# Designing a nanobody against a phage protein

The target is a phage protein, or possibly one domain of it: MTDTAITHGELCIIAERFLRNNGFKVAFHDRFIAAVSTGEQPDALAFRNLASCLIEAKVSRSDFLADRKKRFRVNPELGMGDWRFFICEPGLISIEELPEGWGLLHVKNGRVYKVWGWPGNAVWSSRKPFKANKQAECDYMYSALRRLQIRGYLPEVYAGIPKILKEAV

The starting nanobody, numbered sequentially rather than by an antibody scheme: QVQLQESGGGLVQAGGSLRLSCAASGITLSNYPMAWYRQTPGKQRERIAIIYIEGNIHYVDSVKGRFTISRDDAKNTMYLQMNSLIPEDTAVYYCNLLIQEDFKLVRFWGRGTQVTVSS

Co-folded model of the target and the binder:
């Protein structure tokens, strides 16, 4: 058995996929770099109707402790994500040391576990732990759409809405 | 209101075993993370085992392989099976329930139960 510590990049991809599989139909991981005024670069950020969710991947204690000093952490109203989680391997971050309002996800053997702060029963849009910086989220989404425009794909938004095909009885 | 009651502590010879219980009333344990802590005189409480909502478990290295945390949802009770006990395990053991209220961590503690391991 070798030490196969999960990389930061692997956590970001897992986080994006987890959000997409849990109702956030539009999701991005850290390979998307957007120009937002606060300088925040989410490890994963995803959107569903009426809510957003940010996940920060941590692979070391020093990186976790340094995160607390970032401007958009000290001033949470500058940060993106109505919902905010750390994702890490078990043992790196305890529930007791989470910043107020932040949740926690563990990855073990490639599986994501909801450790703290995950809402039950589709309550994402009602009472939220953060009031996300919506201008920053708009800049983030604008950067994504702008990239599609530059690459010639933005006109795909004018394609017809797919028909819902029901099986004939 | 929420009440937690530990039991099962006592005096045991080194190498022996004990099973601690934490019975809860006023709350359904399976909805929240629960942990065992221990405290020796003059030291801060140490979390030694935790069971999360989805049933995944974490232990500190000093007890891994010797202690087993479990939960019986029908009895609304958490357990700590302690095997291969050593004198360094002598402590007051507490159960701890972690609840989120208004996005803040709120913790409930039991009274503690003494475990003494003689050599």
């Amino acid at each position: 058995m070798t030490d196969t510590a999960i990389t930061h990049g692997e956590l970001c991809i897992i986080a994006e996929r987890f959000l997409r599989n849990n109702g956030f139909k539009v999701a991005f991981h850290d390979r998307f770099i957007a120009a937002v005024s606060t300088g925040e670069q989410p490890d994963a950020l995803a959107f569903r109707n009426l809510a957003s969710c940010l996940i920060e991947a941590k692979v070391s204690r020093s990186d976790f402790l340094a995160d607390r000093k970032k401007r958009f952490r000290v001033n949470p109203e500058l940060g993106m994500g109505d919902w905010r989680f750390f994702i890490c391997e078990p043992g790196l971050i305890s529930i007791e040391e989470l910043p107020e309002g932040w949740g926690l996800l563990h990855v073990k053997n490639g599986r994501v576990y909801k450790v703290w702060g995950w809402p039950g029963n589709a309550v994402w849009s009602s009472r939220k732990p953060f009031k996300a910086n919506k201008q920053a989220e708009c800049d983030y989404m604008y950067s994504a759409l702008r990239r599609l425009q530059i690459r010639g794909y933005l006109p795909e938004v004018y394609a017809g809405i797919p028909k819902i095909l029901k099986e004939a009885v | 209101q929420v009440q937690l009651q530990e039991s099962g502590g006592g005096l045991v010879q080194a190498g022996g075993s004990l099973r601690l219980s934490c019975a809860a009333s006023g709350i359904t344990l399976s909805n929240y993370p629960m942990a065992w802590y221990r405290q020796t005189p003059g030291k801060q409480r140490e979390r030694i085992a935790i069971i999360y909502i989805e049933g995944n478990i974490h232990y500190v290295d000093s007890v891994k392989g010797r202690f087993t945390i479990s939960r019986d949802d029908a009895k609304n009770t958490m357990y700590l099976q302690m095997n291969s006990l050593i004198p360094e395990d002598t402590a007051v053991y507490y159960c701890n329930l972690l609840i989120q209220e208004d996005f803040k961590l709120v913790r409930f503690w039991g009274r503690g139960t003494q475990v003494t391991v003689s050599s």

All the structures and outcomes below are computer predictions, and none has been checked in an experiment.

1. The first round made the mutation Q100->N in the nanobody's CDR3 loop, and computed binding stayed about the same. The glutamine had rested against the target's W116, and asparagine, which carries the same amide on a shorter side chain, did so too. The binder's H58 also picked up a contact with the target's G91. The extra reach of glutamine seemed unnecessary here, and the starting design remained the template, the best design so far on which each new round was built.

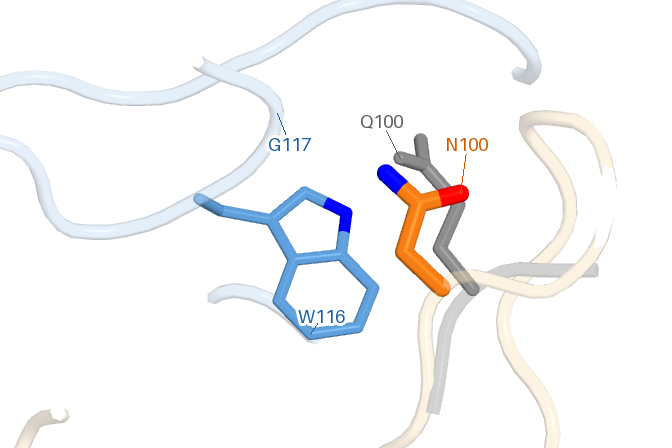
Q100->N beside the target's W116 and G117, with the old side chain in gray, the new one in orange and target residues in blue. Here and below, any dashes link polar atoms that lie close in one sampled model; a bond that most other predictions lack is treated as absent in the text.

2. Three mutations came together, P33->G in CDR1, N56->D in CDR2 and F103->Y in CDR3, and the result was a far poorer predicted binder. In the template, P33 sat against the target's I95 and W116, N56 against its Y113, and F103 among its W83, R127, K128 and P129. The variant could not be placed reliably on the target, so there were no new contacts to inspect. Glycine removes a rigid nonpolar ring, aspartate adds a charge and tyrosine adds a hydroxyl. Any of these might have mattered, and the set was dropped.

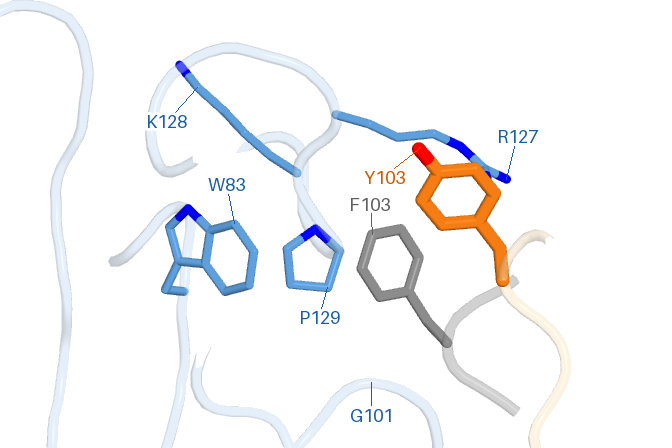
F103->Y, laid onto the template's pose, with the target's W83, G101, R127, K128 and P129.

3. On its own, D102->A in CDR3 was predicted to impair binding severely. The aspartate had formed a salt bridge with the target's R127, a loop residue that the binder's neighboring F103 also touched. Alanine has no charge to offer an arginine, and the variant had no dependable modelled position on the target. This suggests that the charge pair helped to hold this part of CDR3 in place. The template kept D102.

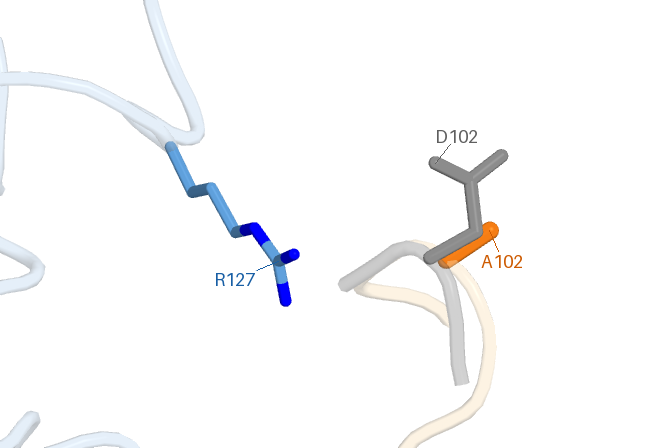
D102->A next to the target's R127.

4. With N56->T in CDR2, computed binding went down sharply. Asparagine had lain against Y113, on one of the target's strands, whereas the threonine variant gave no trustworthy arrangement of the two proteins. Both residues are small and polar, but threonine branches right beside the backbone and prefers different backbone angles. That may have disturbed the loop, though there were no contacts to confirm it. N56 stayed.

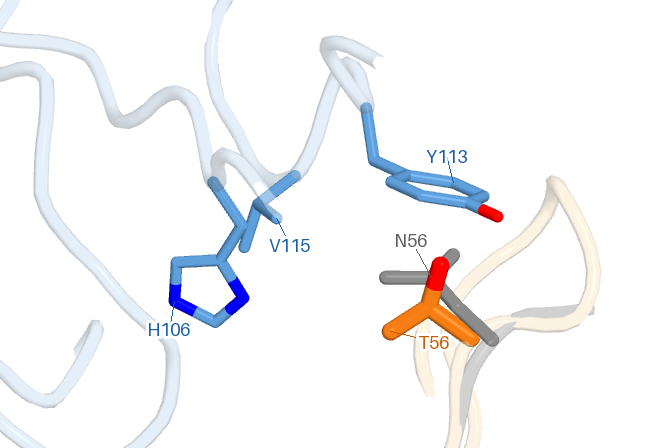
N56->T, superimposed on the template's pose, near the target's H106, Y113 and V115.

5. R107->Q, in CDR3, gave a better predicted binder. The arginine had leaned on the target's helical residue E96 and formed a salt bridge with it, while glutamine only grazed that residue. Elsewhere, the binder's H58 gained a contact with the target's G91, but the same contact had appeared in round 1 without benefit. The contacts therefore did not explain the gain. One possibility is that the bridge added little, since the starting design also met E96 with Y37 and R47 from its framework. This variant became the template.

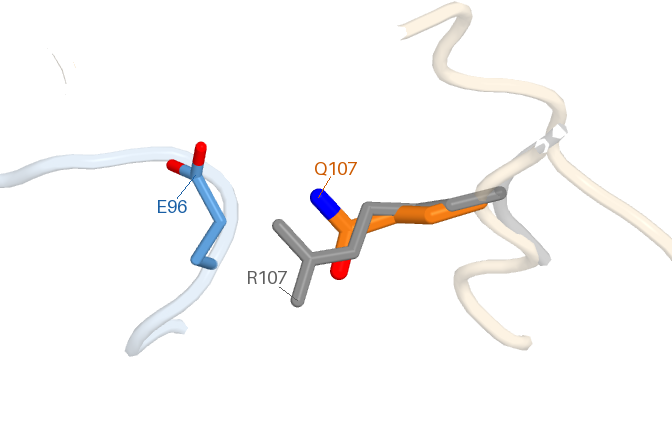
R107->Q beside the target's E96.

6. Next came L98->K in CDR3, which was predicted to stabilize the complex. Leucine had made nonpolar contact with the target's I95 and W116. Lysine kept both contacts and added a salt bridge to the target's E96. The likely reason for the gain is that lysine can do two jobs, with its hydrocarbon stem lying along a greasy surface and its charged tip reaching a nearby acid. K98 joined Q107 in the template.

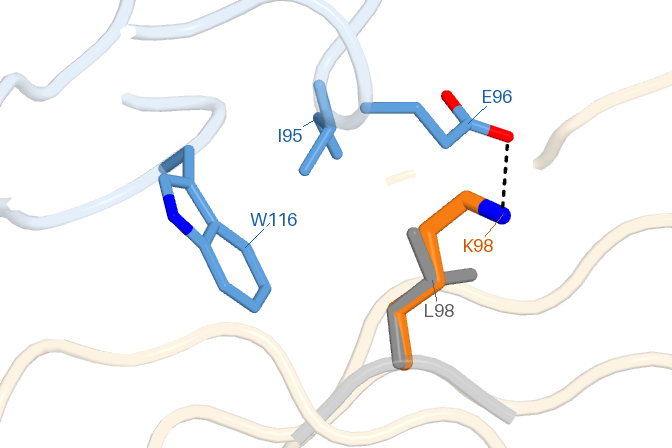
L98->K with the target's I95, E96 and W116.

7. The same substitution further along CDR3, L105->K, brought a predicted loss. L105 had been nestled against the target's I95, E96 and W116. The lysine stayed in contact with I95 and W116 and made hydrogen bonds to the backbone of the target's I95, E96 and L98, while the binder's K98 took up close packing against E96. Those new bonds may not have repaid the cost of drawing a charged group out of water and giving up leucine's fit. Unlike the lysine of round 6, this one formed no salt bridge. The template retained L105.

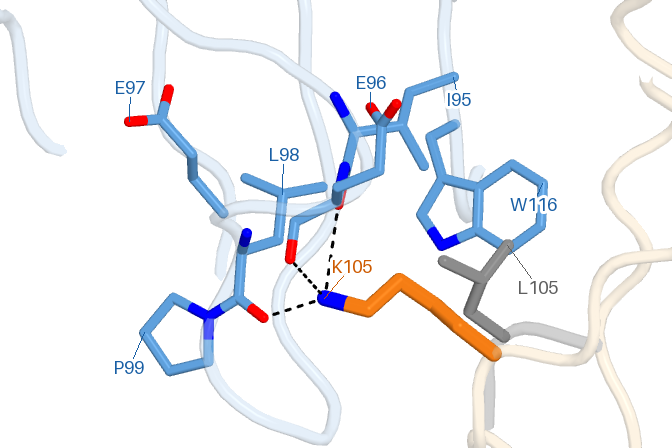
L105->K alongside the target's I95, E96, E97, L98, P99 and W116.

8. F103->I in CDR3 was predicted to destabilize the complex greatly. The phenylalanine had touched the target's W83 and its loop residues R127, K128 and P129. Isoleucine held on to P129 and touched the target's G101, but lost the rest, and the salt bridge between the binder's D102 and the target's R127 disappeared as well. Being hydrophobic was apparently not enough. The broad, flat ring probably filled this site in a way that a shorter, branched side chain could not, and supported its neighbor in doing so. The mutation was discarded.

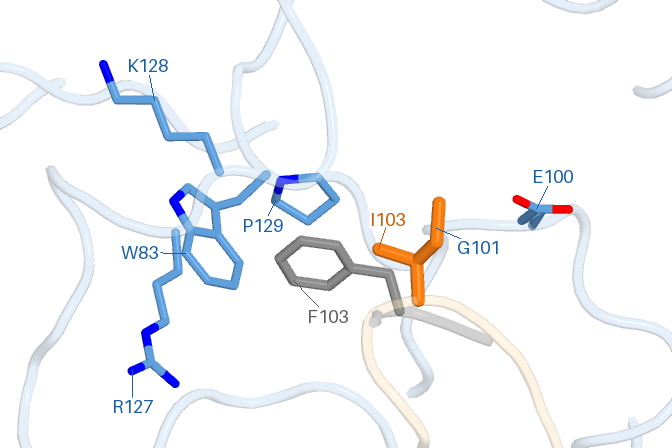
F103->I among the target's W83, E100, G101, R127, K128 and P129.

9. This round combined N56->D and H58->Y in CDR2 with Q100->A in CDR3, and computed binding went down. Each new residue kept the target partners of the old one: Y113 for D56, P90 and G91 for Y58, and W116 for A100. The contacts thus offered no clear explanation. An added charge, a larger ring and a trimmed side chain could each carry a cost without changing which residues touch, but their effects could not be separated. None was carried forward.

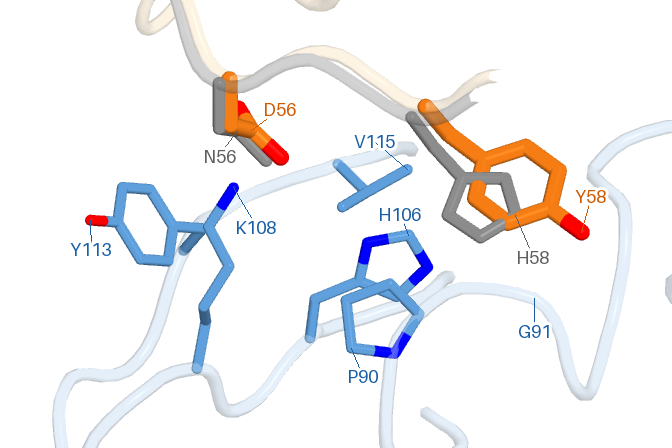
N56->D and H58->Y with the target's P90, G91, H106, K108, Y113 and V115.

10. Q100->N was tried again, now alongside K98 and Q107, and again made no appreciable difference to predicted binding. Asparagine took the place of glutamine against the target's W116, just as in round 1. Getting the same result in both backgrounds suggested that either amide suited this spot beside the tryptophan. The template kept Q100.

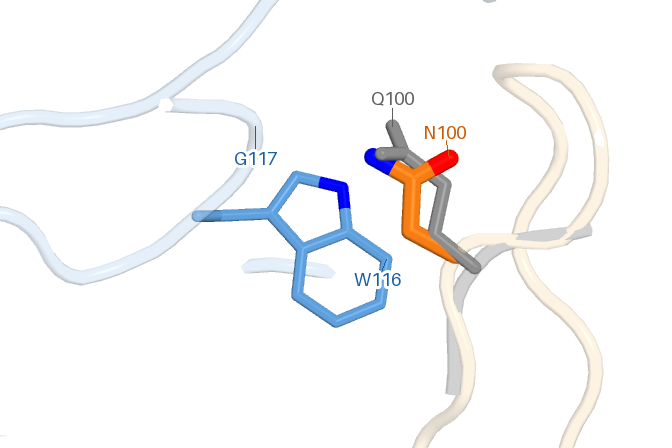
Q100->N in the updated template, next to the target's W116 and G117.

11. H58->Y in CDR2, together with K98->P and F103->V in CDR3, produced a large predicted loss. Beforehand, H58 had touched the target's P90 and G91, K98 had served its I95, E96 and W116, and F103 had occupied the site by its W83. Afterwards, no convincing complex could be modelled. Proline cannot make lysine's salt bridge and constrains the backbone, while valine is even smaller than the isoleucine of round 8. Both are plausible culprits, but neither was tested alone, and the template stood.

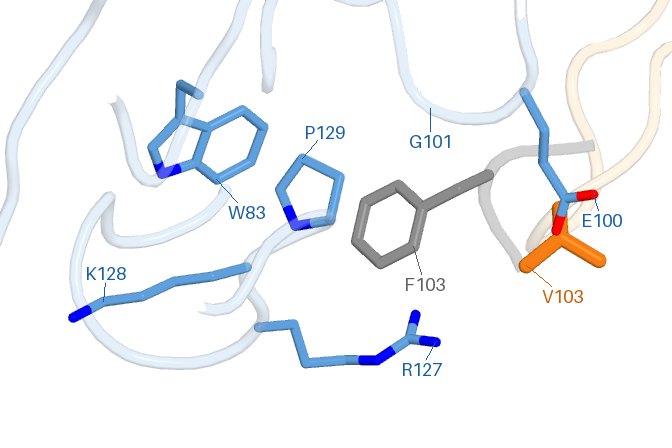
F103->V, overlaid on the template's pose, with the target's W83, E100, G101, R127, K128 and P129.

12. The mutation I99->V in CDR3 left computed binding essentially unchanged. Isoleucine had only brushed the target's W116, and valine, which is one carbon smaller, did the same. Although the binder's residues on either side were in firm contact with that tryptophan, position 99 seemed to contribute little to the interface directly. I99 was kept.

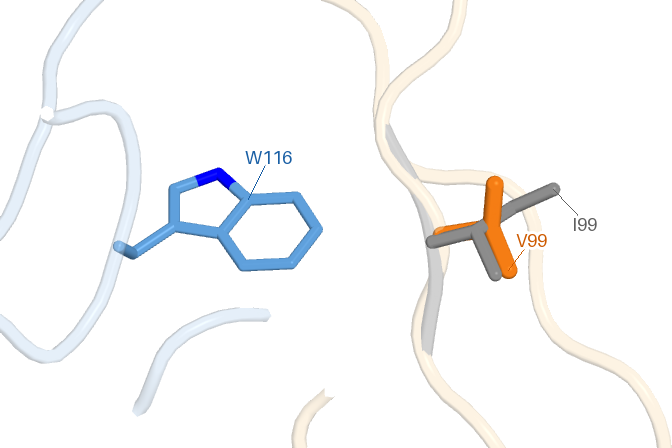
I99->V near the target's W116.

13. At the same position, I99->M was neither a better nor a poorer predicted binder. Methionine is longer, unbranched and more flexible, yet it too made only glancing contact with the target's W116. Together with round 12, this suggested that the position accepts nonpolar side chains of several shapes because none is pressed against the target. The template did not change.

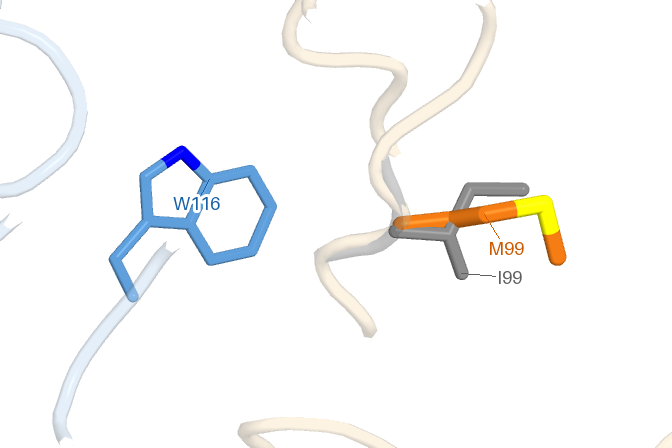
I99->M near the target's W116.

14. L29->I and Y32->H in CDR1, combined with Q100->N in CDR3, were predicted to improve binding. Neither CDR1 position had a lasting contact with the target before or after, and N100 lay against the target's W116 as Q100 had. Since Q100->N alone had been neutral on this template, the gain probably involved one or both CDR1 mutations, perhaps in concert with it. They might have adjusted the loop that presents the binder's P33, but the contacts did not reveal a cause. All three entered the template.

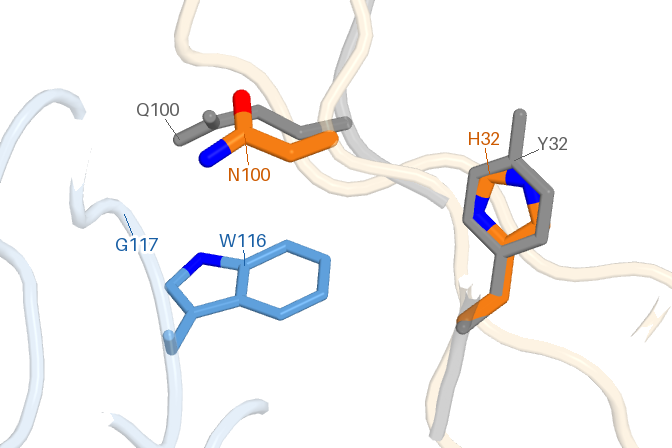
Q100->N and Y32->H, with the target's W116 and G117.

15. When E54->D and I57->L in CDR2 were paired with F103->L in CDR3, computed binding fell steeply. E54 had lain against the target's Y113 and K114 and hydrogen bonded to the K114 backbone, whereas D54 merely skimmed Y113. L57 lost the faint contact of I57 with the target's K108. L103 kept only the target's P129, giving up W83, R127, K128 and a backbone hydrogen bond with G101. The binder's K104 also left the target's E100, although its N56 gained a hydrogen bond to the target's K108. With both loops losing contacts, no single mutation could be blamed, and all were set aside.

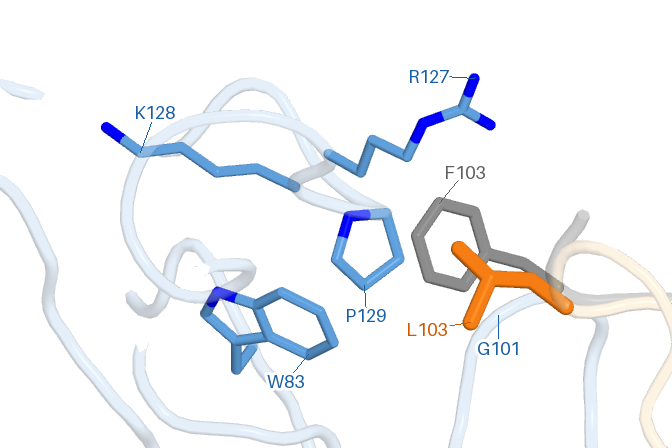
F103->L with the target's W83, G101, R127, K128 and P129.

16. Taken alone, E54->D in CDR2 also made a much poorer predicted binder. Aspartate still rested on the target's Y113, but both the packing against K114 and the hydrogen bond to its backbone were gone. The two acids have the same charge and differ by one methylene group, so reach was probably what mattered. This mutation was enough for a large predicted loss, though that did not clear its companions in round 15. E54 remained.

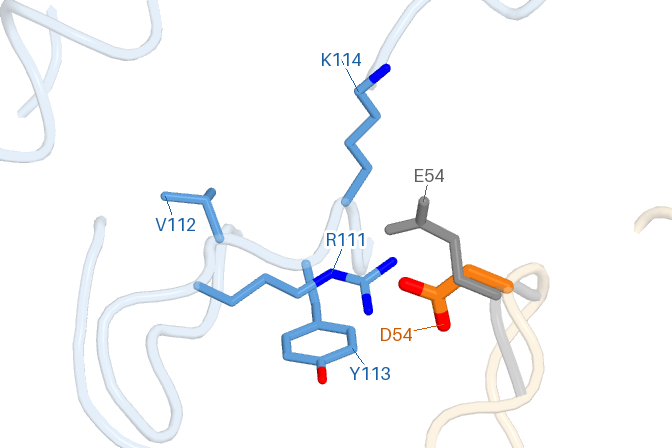
E54->D beside the target's R111, V112, Y113 and K114.

17. Predicted binding held steady with I57->F in CDR2. Isoleucine had made only marginal contact with the target's K108, and the larger aromatic ring got no more purchase on it. The position appeared to lie at the rim of the interface, where extra bulk had room but little to grip. The template kept I57.

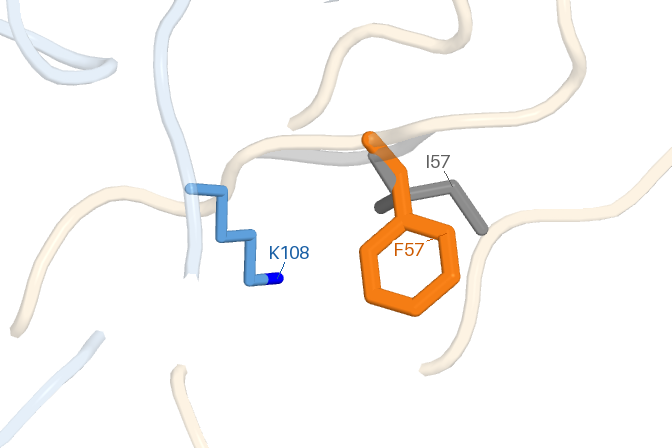
I57->F near the target's K108.

18. L105->Y in CDR3 was predicted to impair binding. Tyrosine touched the same target residues as leucine, I95, E96 and W116, but contacts slipped elsewhere: the binder's E54 no longer lay against the target's Y113, nor its K104 against the target's E100. The bulkier ring may have nudged the nanobody out of its seat. Along with round 7, this pointed to a site best filled by a compact, nonpolar side chain, and L105 was retained.

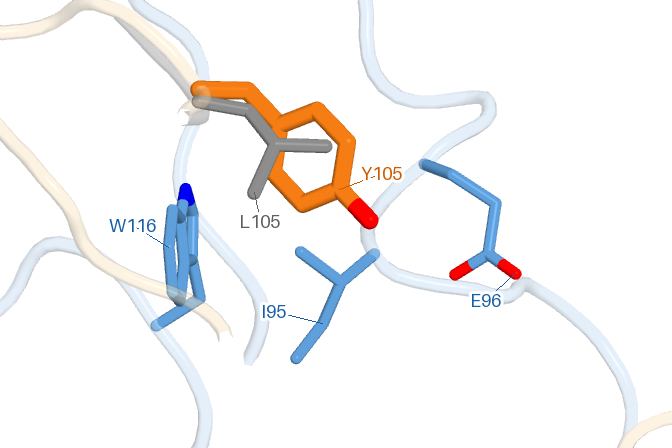
L105->Y with the target's I95, E96 and W116.

The best design overall was the template from round 14, carrying L29->I, Y32->H, L98->K, Q100->N and R107->Q. It was a far better predicted binder than the starting nanobody, and its interface was modelled with confidence.

Its sequence: QVQLQESGGGLVQAGGSLRLSCAASGITISNHPMAWYRQTPGKQRERIAIIYIEGNIHYVDSVKGRFTISRDDAKNTMYLQMNSLIPEDTAVYYCNLKINEDFKLVQFWGRGTQVTVSS

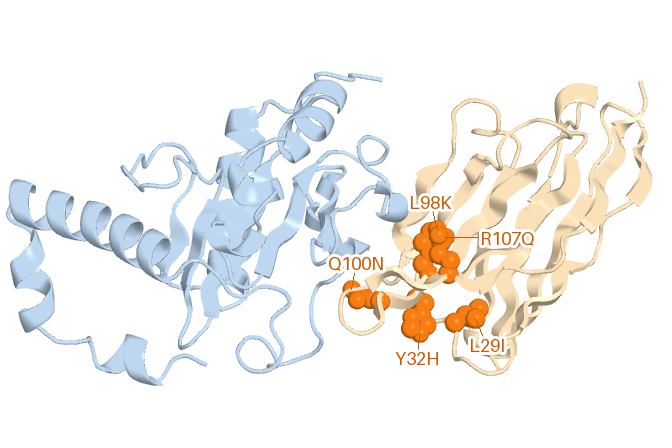
The whole final complex, with the target in pale blue, the binder in pale orange and the side chains that differ from the start as orange spheres.

For this target, the predictions favored covering I95 and W116 with nonpolar surface while supplying partners for the adjacent E96. On the binder, P33, Y52, K98, N100 and L105 surrounded that patch, and Y37 hydrogen bonded to the acid. Lysine suited position 98, where it could both pack and form a salt bridge. Position 105 preferred leucine to lysine or tyrosine, and position 107 did better with glutamine than with arginine.

Further along the interface, the predictions favored the binder's acidic D102 opposite the target's R127 and the aromatic F103 against the target's W83 and R127 to P129, with the binder's K104 pairing with the target's E100. In CDR2 they favored a glutamate at 54, long enough to reach the target's K114 backbone, and asparagine at 56 against the target's Y113. Binder positions 57 and 99 tolerated the nonpolar swaps tried singly, and position 100 accepted either amide. The changes to avoid, each a large predicted loss by itself, were shortening E54 to aspartate, putting threonine at 56, removing the acid at 102 and trading the ring at 103 for isoleucine.